# Side-chain swaps in a minibinder for plant coatomer subunit epsilon

The target was coatomer subunit epsilon from land plants (Embryophyta), possibly a single domain of it: MRKGGAKIQEAFYIFQELCEKYTWTVPLMNGMAICYMHMGRYGEAETFLLEALNKDAKDAETISNLIVCDLHLGKPTARYMSQLKMSHPDHPLIQRSTTAESAFERAVQPFERA

The starting design was a 79-residue minibinder: MSPGELRAAQRQFRKLRDEVVAEGMRYINAGSATRAQVQSVIDKAGETYGRYKDLVAPEEAAHFRDQSILIIAPLFDLL

Computed backbone of the complex, before any changes:
């Protein structure tokens, strides 16, 4: 039932109760989304993340969670990556992605003339 | 290239894509990888993209590129 996931399930109920009693804030919506992603419920996570983005369009946690969430949903991530890079160029996801992109591009080069 | 050869290439692309993603996710989930294992994921992703990007829909190729980069990035943290 909750073995291995008991802490996630308990966190989910706490966030849900807080959201029912208080104004839905960007941190609470991200907390709910993280719980849904751990449960594999990426569509529901995306709903909360899009609402969080509507409240704060430049929030780095929201944008980065949307990138991860949409990757799992098979959706394009390029627009959110561009948004994160523009507003938070030093974000760890951008830094790691820049290094990874360079390595990927070097690995592609021998095959591009095909 | 005949329509049959194109469909076969597209099936091969999707097979190789799934193998690259599965290998990379396996190392991420294990929390460990050797330099050779990380390089293997990078090389397979690069070869698969380079060989097949013009044989599949542009959106499909772009998605695999983005997916590969987001999988490779955390692999560097394992080194």
């Amino acid at each position: 039932m909750r073995k291995g996931g008991a802490k996630i399930q308990e966190a989910f109920y706490i966030f849900q109760e807080l959201c029912e009693k208080y104004t839905w804030t960007v941190p609470l919506m991200n907390g709910m989304a993280i719980c849904y992603m751990h449960m594999g419920r990426y569509g529901e996570a995306e709903t909360f993340l899009l609402e969080a983005l509507n409240k704060d369009a430049k929030d780095a946690e929201t944008i980065s969670n949307l990138i991860v969430c949409d990757l799992h949903l098979g959706k394009p991530t390029a627009r959110y990556m561009s948004q994160l890079k523009m507003s938070h160029p030093d974000h760890p996801l951008i830094q790691r992605s820049t290094t990874a992109e360079s390595a990927f591009e070097r690995a592609v080069q021998p095959f591009e003339r095909a | 290239m005949s329509p049959g050869e194109l469909r076969a290439a597209q099936r091969q692309f999707r097979k190789l894509r799934d193998e690259v993603v599965a290998e990379g996710m396996r190392y991420i989930n294990a929390g460990s990888a050797t330099r050779a294992q990380v390089q293997s994921v990078i090389d397979k992703a690069g070869e698969t993209y380079g060989r097949y990007k013009d044989l599949v829909a542009p959106e499909e190729a772009a998605h695999f590129r983005d997916q590969s980069i987001l999988i490779i990035a955390p692999l560097f943290d394992l080194l």

Nothing was tested at the bench, so every structure and every change in binding below is a model's prediction.

## Along the target's helix from Arg96 to Phe111

Step 1 made two swaps in the binder's third helix, Phe76→His and Asp77→Gln. Phe76 had rested on the target's Thr99, Ala100 and Ala103, and Asp77 had formed a salt bridge with its Arg96. With both swaps, the binder was predicted to bind more tightly, and this became the working design. His76 only grazed the old patch, Gln77 hydrogen-bonded to Arg96, and the binder's Met25 picked up the target's Leu71. Neither the ring's packing nor the salt bridge seemed essential, though the gain could not be assigned to either swap.

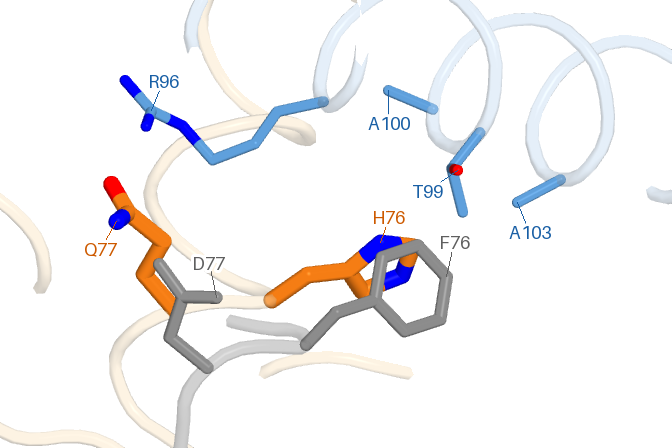
Phe76→His and Asp77→Gln by the target's Arg96, Thr99, Ala100 and Ala103, with old side chains gray, new ones orange and target residues blue. Throughout, dashed lines are the polar contacts of just the one model drawn; the text follows the consensus of the predictions, so the two can differ.

Step 2 paired Asp43→Thr in the second helix with His63→Arg in the third. Asp43 had just brushed the target's Ala107, while His63 lay against its loop residue Pro76. The variant behaved in the model much like the working design and was not kept. Thr43 stayed marginal and Arg63 still reached Pro76, so arginine's long stem could probably stand in for the histidine ring.

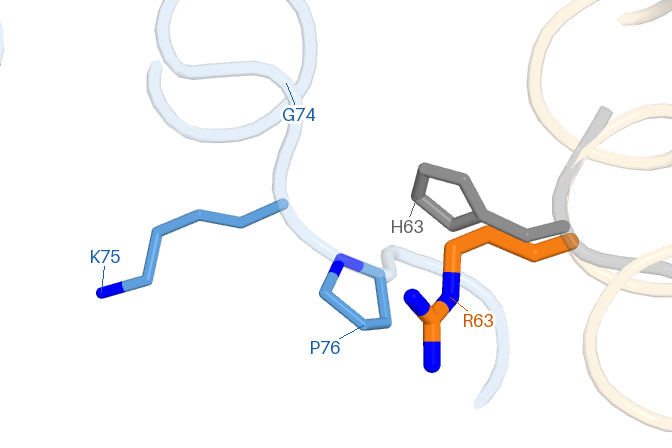
His63→Arg beside the target's Gly74, Lys75 and Pro76.

Step 3 tried Tyr49→Trp and Arg51→Tyr in the second helix, where Tyr49 had covered the target's Phe104 and Val108 and Arg51 had leaned on its Phe111. Predicted binding went down, and the pair was dropped. Both new rings met the same partners as before, so the contacts did not explain the loss.

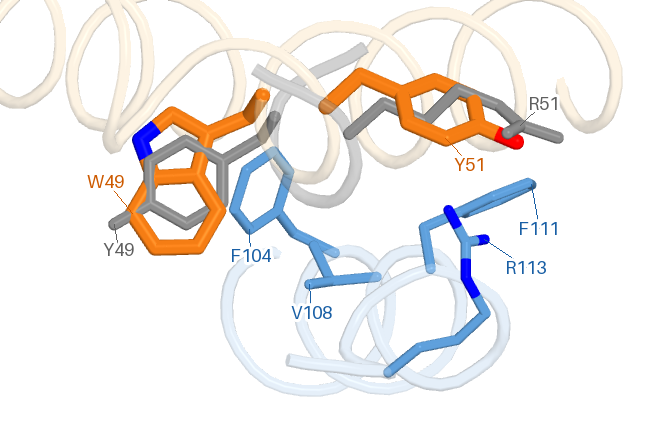
Tyr49→Trp and Arg51→Tyr with the target's Phe104, Val108, Phe111 and Arg113.

Step 4 was Ala73→Leu, at a third-helix position that sat against the target's Arg96. With leucine in place, the binder was expected to bind worse, so alanine stayed. Leu73 added the target's Leu93 and Ser97, and the binder's His76 met Thr99, but its Ile69 lost Ser97. The extra bulk may have shifted the helix out of a close fit.

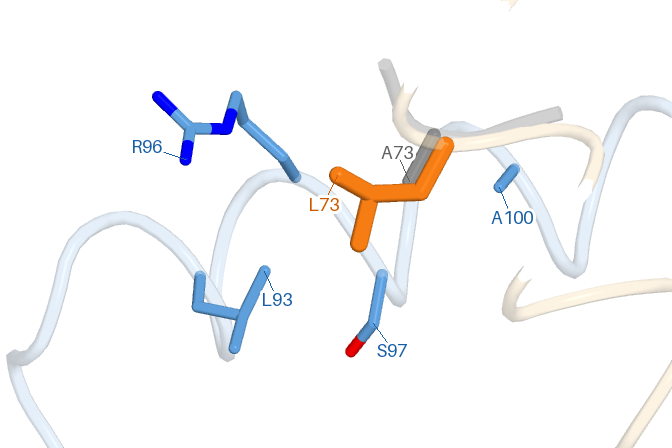
Ala73→Leu among the target's Leu93, Arg96, Ser97 and Ala100.

## Around the target's Leu71, Pro76 and Arg96

Step 5 combined His63→Phe and Leu70→Glu. His63 had touched the target's Pro76, and Leu70 had nestled among its Ile67, Leu71, Thr77 and Met81. With these swaps, the binder appeared in the model to bind more tightly, and it became the working design. Phe63 spread across both Lys75 and Pro76, whereas Glu70 kept only Met81, and the binder's Ile69 came off the target's Ser97. A flat, nonpolar ring suits proline and the stem of lysine, but this step alone could not separate the swaps.

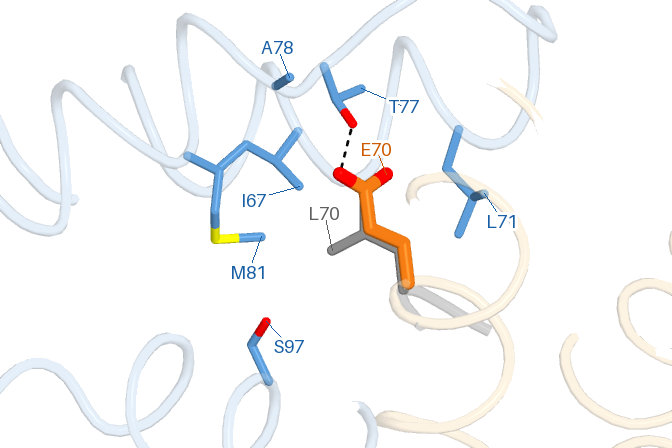
Leu70→Glu near the target's Ile67, Leu71, Thr77 and Met81.

Step 6 brought in Met25→Ile in the first helix and Tyr49→Gly in the second. Met25 had contacted the target's Leu71 and His72, and Tyr49 its Phe104 and Val108. The variant came out as a severely compromised binder in the prediction and was discarded. Ile25 kept both partners, but Gly49 made no lasting contact, and the binder's Ile69 lost Phe104. Glycine removes the ring and tends to destabilize helices, making it the likelier culprit, although it was not tried alone.

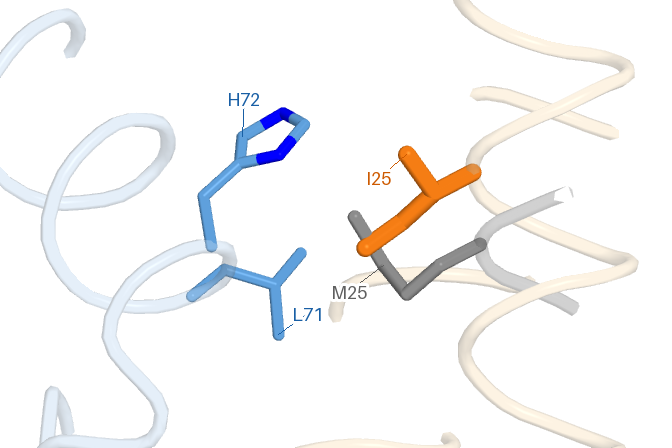
Met25→Ile against the target's Leu71 and His72.

Step 7 was the reversal Glu70→Leu, replacing a glutamate that packed only against the target's Met81. Computed binding stayed about level, so the working design kept Glu70. Leucine recovered Ile67, Leu71 and Thr77, while the binder's Ile69 traded the target's Ala100 for Ser97. Since position 70 made so little difference here, Phe63 had probably supplied the gain in step 5.

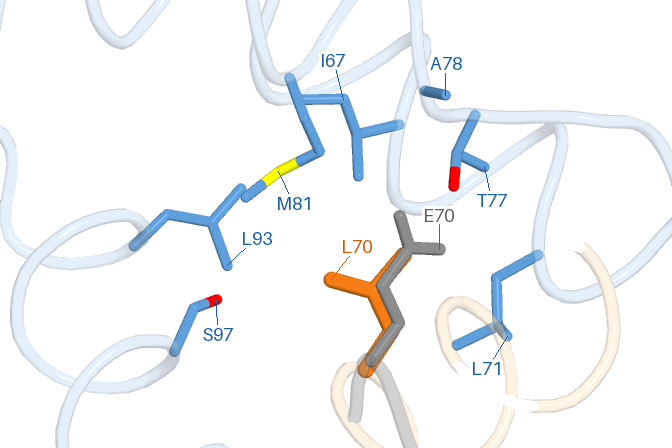
Glu70→Leu beside the target's Ile67, Leu71, Thr77 and Met81.

Step 8 tested Phe63→Gln, replacing the ring that lay across the target's Lys75 and Pro76. With glutamine there, the binder was predicted to bind far worse, and Phe63 stayed. Gln63 found no stable hold on the target, though the binder's Ala73 gained Ser97. A flexible, polar amide was presumably a poor cover for this loop.

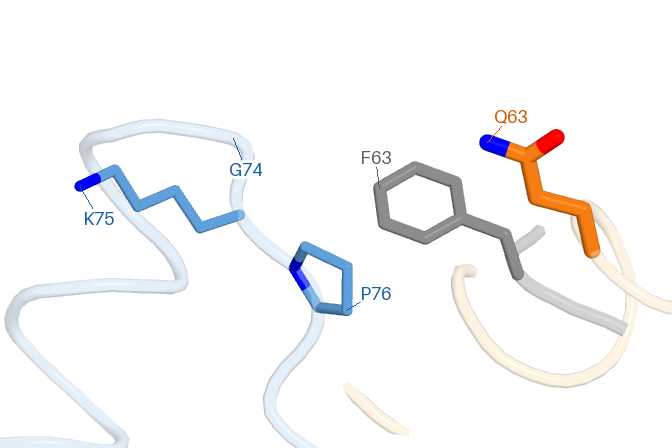
Phe63→Gln at the target's Gly74, Lys75 and Pro76.

Step 9 joined Ala45→Gln in the second helix with Gln77→Ser. Ala45 had touched the target's Phe104, and Gln77 had both packed against and hydrogen-bonded to its Arg96. With this pair, the modelled binder held the target less tightly, and neither swap was kept. Gln45 still met Phe104 and Ser77 still met Arg96, but the hydrogen bond was gone. Serine may have been too short, or the polar glutamine may have suited Phe104 poorly.

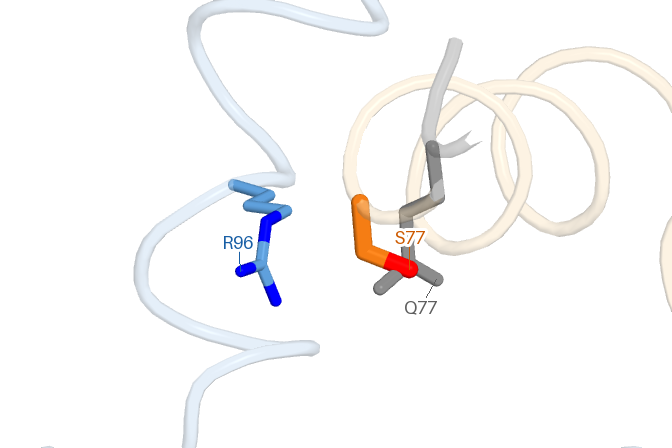
Gln77→Ser next to the target's Arg96.

Step 10 returned to the ring on the target's Lys75 and Pro76 with Phe63→Val. This variant behaved as a weaker binder in the model and was set aside. Val63 made no consistent contact, so being hydrophobic was evidently not enough. Histidine, arginine and phenylalanine had all reached Pro76, suggesting that the position needed reach and a broad, flat group.

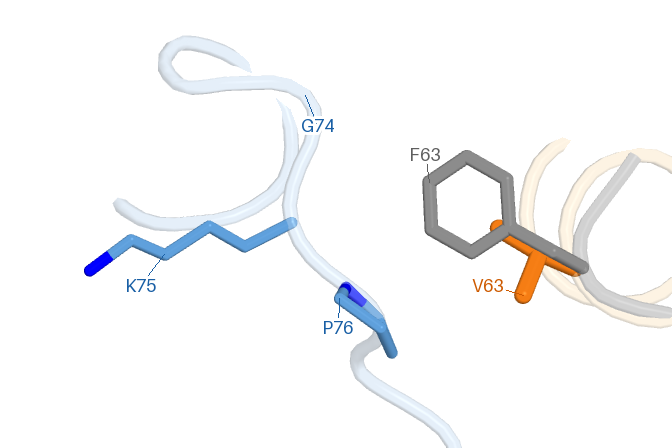
Phe63→Val facing the target's Gly74, Lys75 and Pro76.

## The face of the binder's third helix

Step 11 was Pro74→Met, at a position with no persistent target contact. Predicted binding went up, and Met74 joined the working design. It reached a hydrophobic cluster of the target's Ile67, Val68, Leu71 and Leu93, and the binder's Gln67 also settled against Leu71. The flexible, nonpolar chain probably filled unused space, and removing a proline may have steadied the helix too.

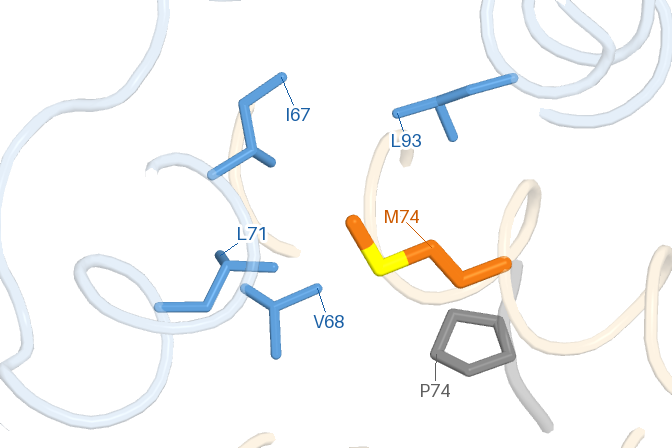
Pro74→Met with the target's Ile67, Val68, Leu71 and Leu93.

Step 12 made the swap Ala73→Met next door, where alanine still abutted the target's Arg96. With methionine in place, the binder was expected to bind much worse, and the swap was rejected. Met73 left Arg96 for Met81, Leu93, Ser97 and Ala100. The binder's His76 and Gln77 gained contacts as well, but its Ile71 lost the target's Leu71. As with leucine, a larger residue here seemed to disturb the seating of the helix, despite touching more of the target.

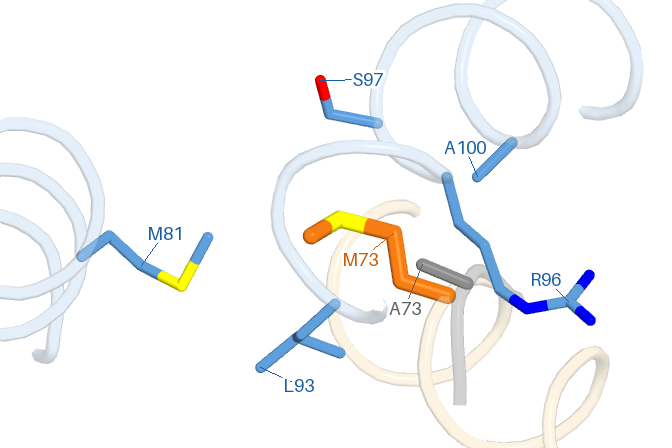
Ala73→Met among the target's Met81, Leu93, Arg96, Ser97 and Ala100.

Step 13 combined Ile69→Lys and Gln77→Pro. Ile69 had lain on the target's Ala100, Glu101 and Phe104, while Gln77 by then touched its Pro92 and Arg96 and hydrogen-bonded to the backbone of Leu93. With these swaps, the binder appeared to bind less tightly in the prediction, so both were dropped. Lys69 lost Ala100 and formed a salt bridge with Glu101, but the binder's Arg65 lost its bridges to Glu101 and Glu105. Pro77 kept only its packing on Arg96. Competition between the positive charges, the missing hydrogen bond or proline's strain on the helix could each have contributed.

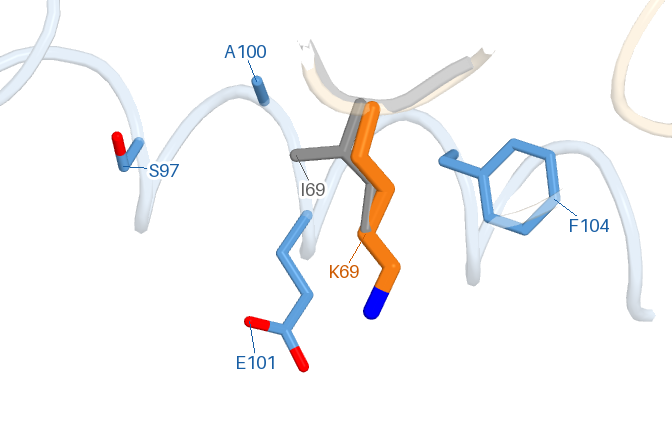
Ile69→Lys by the target's Ser97, Ala100, Glu101 and Phe104.

Step 14 tried Asp66→Tyr, where the aspartate had only skimmed the target's Ala78. The model treated the variant as a poorer binder, and Asp66 remained. Tyr66 packed against Ala78 and Met81, and the binder's His76 gained Thr99, but its Ile71 again came away from the target's Leu71. The ring may have nudged the helix out of position.

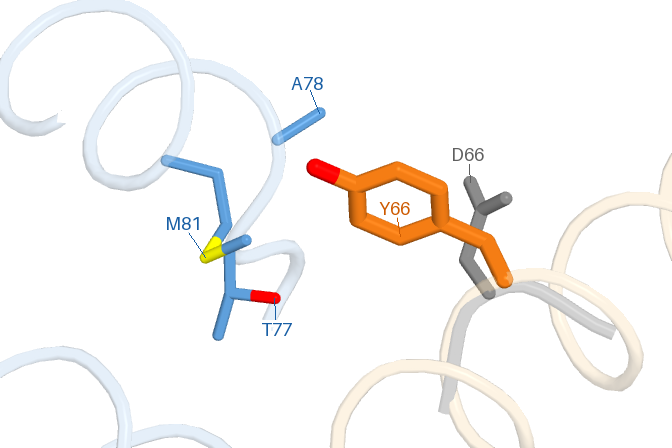
Asp66→Tyr near the target's Thr77, Ala78 and Met81.

## Beside the target's Phe104 and Met81

Step 15 made the swaps Asp43→Asn and Ala45→Phe. Asp43 had been at the fringe of the target's Ala107, and Ala45 against its Phe104. Computed binding hardly moved, and the working design was left alone. Each new residue kept the old one's partner, while the binder's His76 gained the target's Thr99 and its Met74 lost Ile67. There seemed to be room for a ring at 45, but no clear reward.

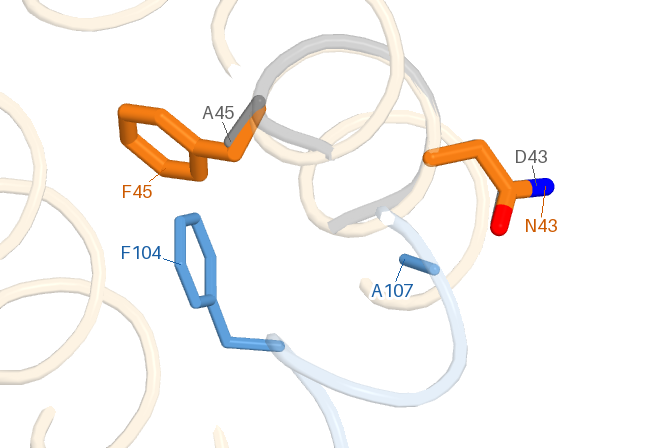
Ala45→Phe and Asp43→Asn with the target's Phe104 and Ala107.

Step 16 repeated Glu70→Leu, now with Met74 present. Glu70 had been packing on the target's Met81 and hydrogen-bonding to its Thr77. With leucine in place, the binder was predicted to bind better, and the swap was kept. Leu70 contacted Ile67, Leu71, Thr77 and Met81, and the binder's Gln77 regained its hydrogen bond to Arg96. Meanwhile, the binder's Met74 gave up the target's Ile67 and Leu71, and its Gln67 left Leu71. This swap had been neutral in step 7, so Met74 may have made the surroundings more favorable to a nonpolar neighbor.

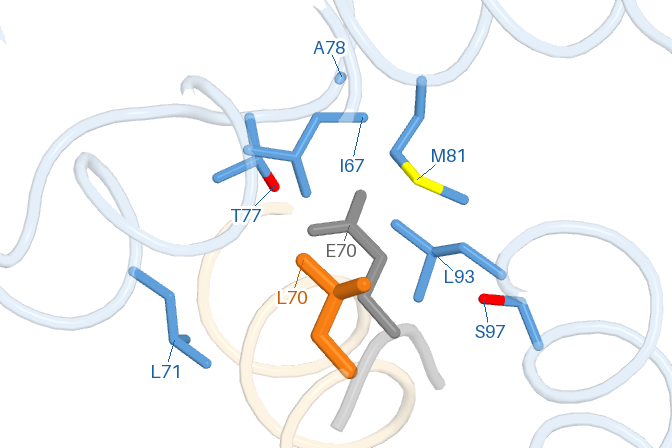
Glu70→Leu among the target's Ile67, Leu71, Thr77, Met81 and Leu93.

## The whole interface

The best design came from step 16 and carried His63→Phe, Pro74→Met, Phe76→His and Asp77→Gln, with the original Leu70 restored. It was predicted to bind far better than the start, through a confidently modelled interface.

Its sequence was: MSPGELRAAQRQFRKLRDEVVAEGMRYINAGSATRAQVQSVIDKAGETYGRYKDLVAPEEAAFFRDQSILIIAMLHQLL

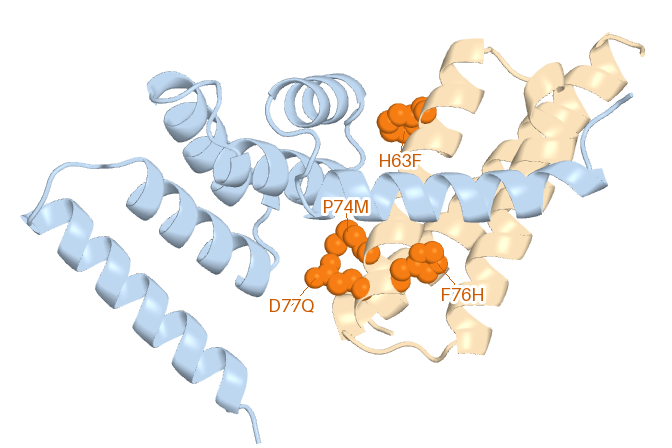
The final complex, with the target pale blue, the binder pale orange and side chains that differ from the start as orange spheres.

The predictions favored nonpolar cover in three places. On the target's Lys75–Pro76 loop, they preferred phenylalanine at binder position 63. For the patch around the target's Ile67, Val68, Leu71 and Met81, they preferred leucine at 70 together with methionine at 74. Around the target's Phe104, the best design retained Tyr49, Ile69 and Ile72, although none was changed alone. Its polar links included Arg65 to the target's Glu101 and Glu105, and Gln77 to its Arg96. Position 43 appeared tolerant, and His76 ended with no steady contact.

The predictions argued against anything as large as leucine at binder position 73, tyrosine at 66, and valine or glutamine at 63. On weaker evidence from paired swaps, they also disfavored glycine at 49, lysine at 69, and serine or proline at 77. Extra bulk was favored where it appeared to fill open space, and disfavored where the helix already seemed to sit close.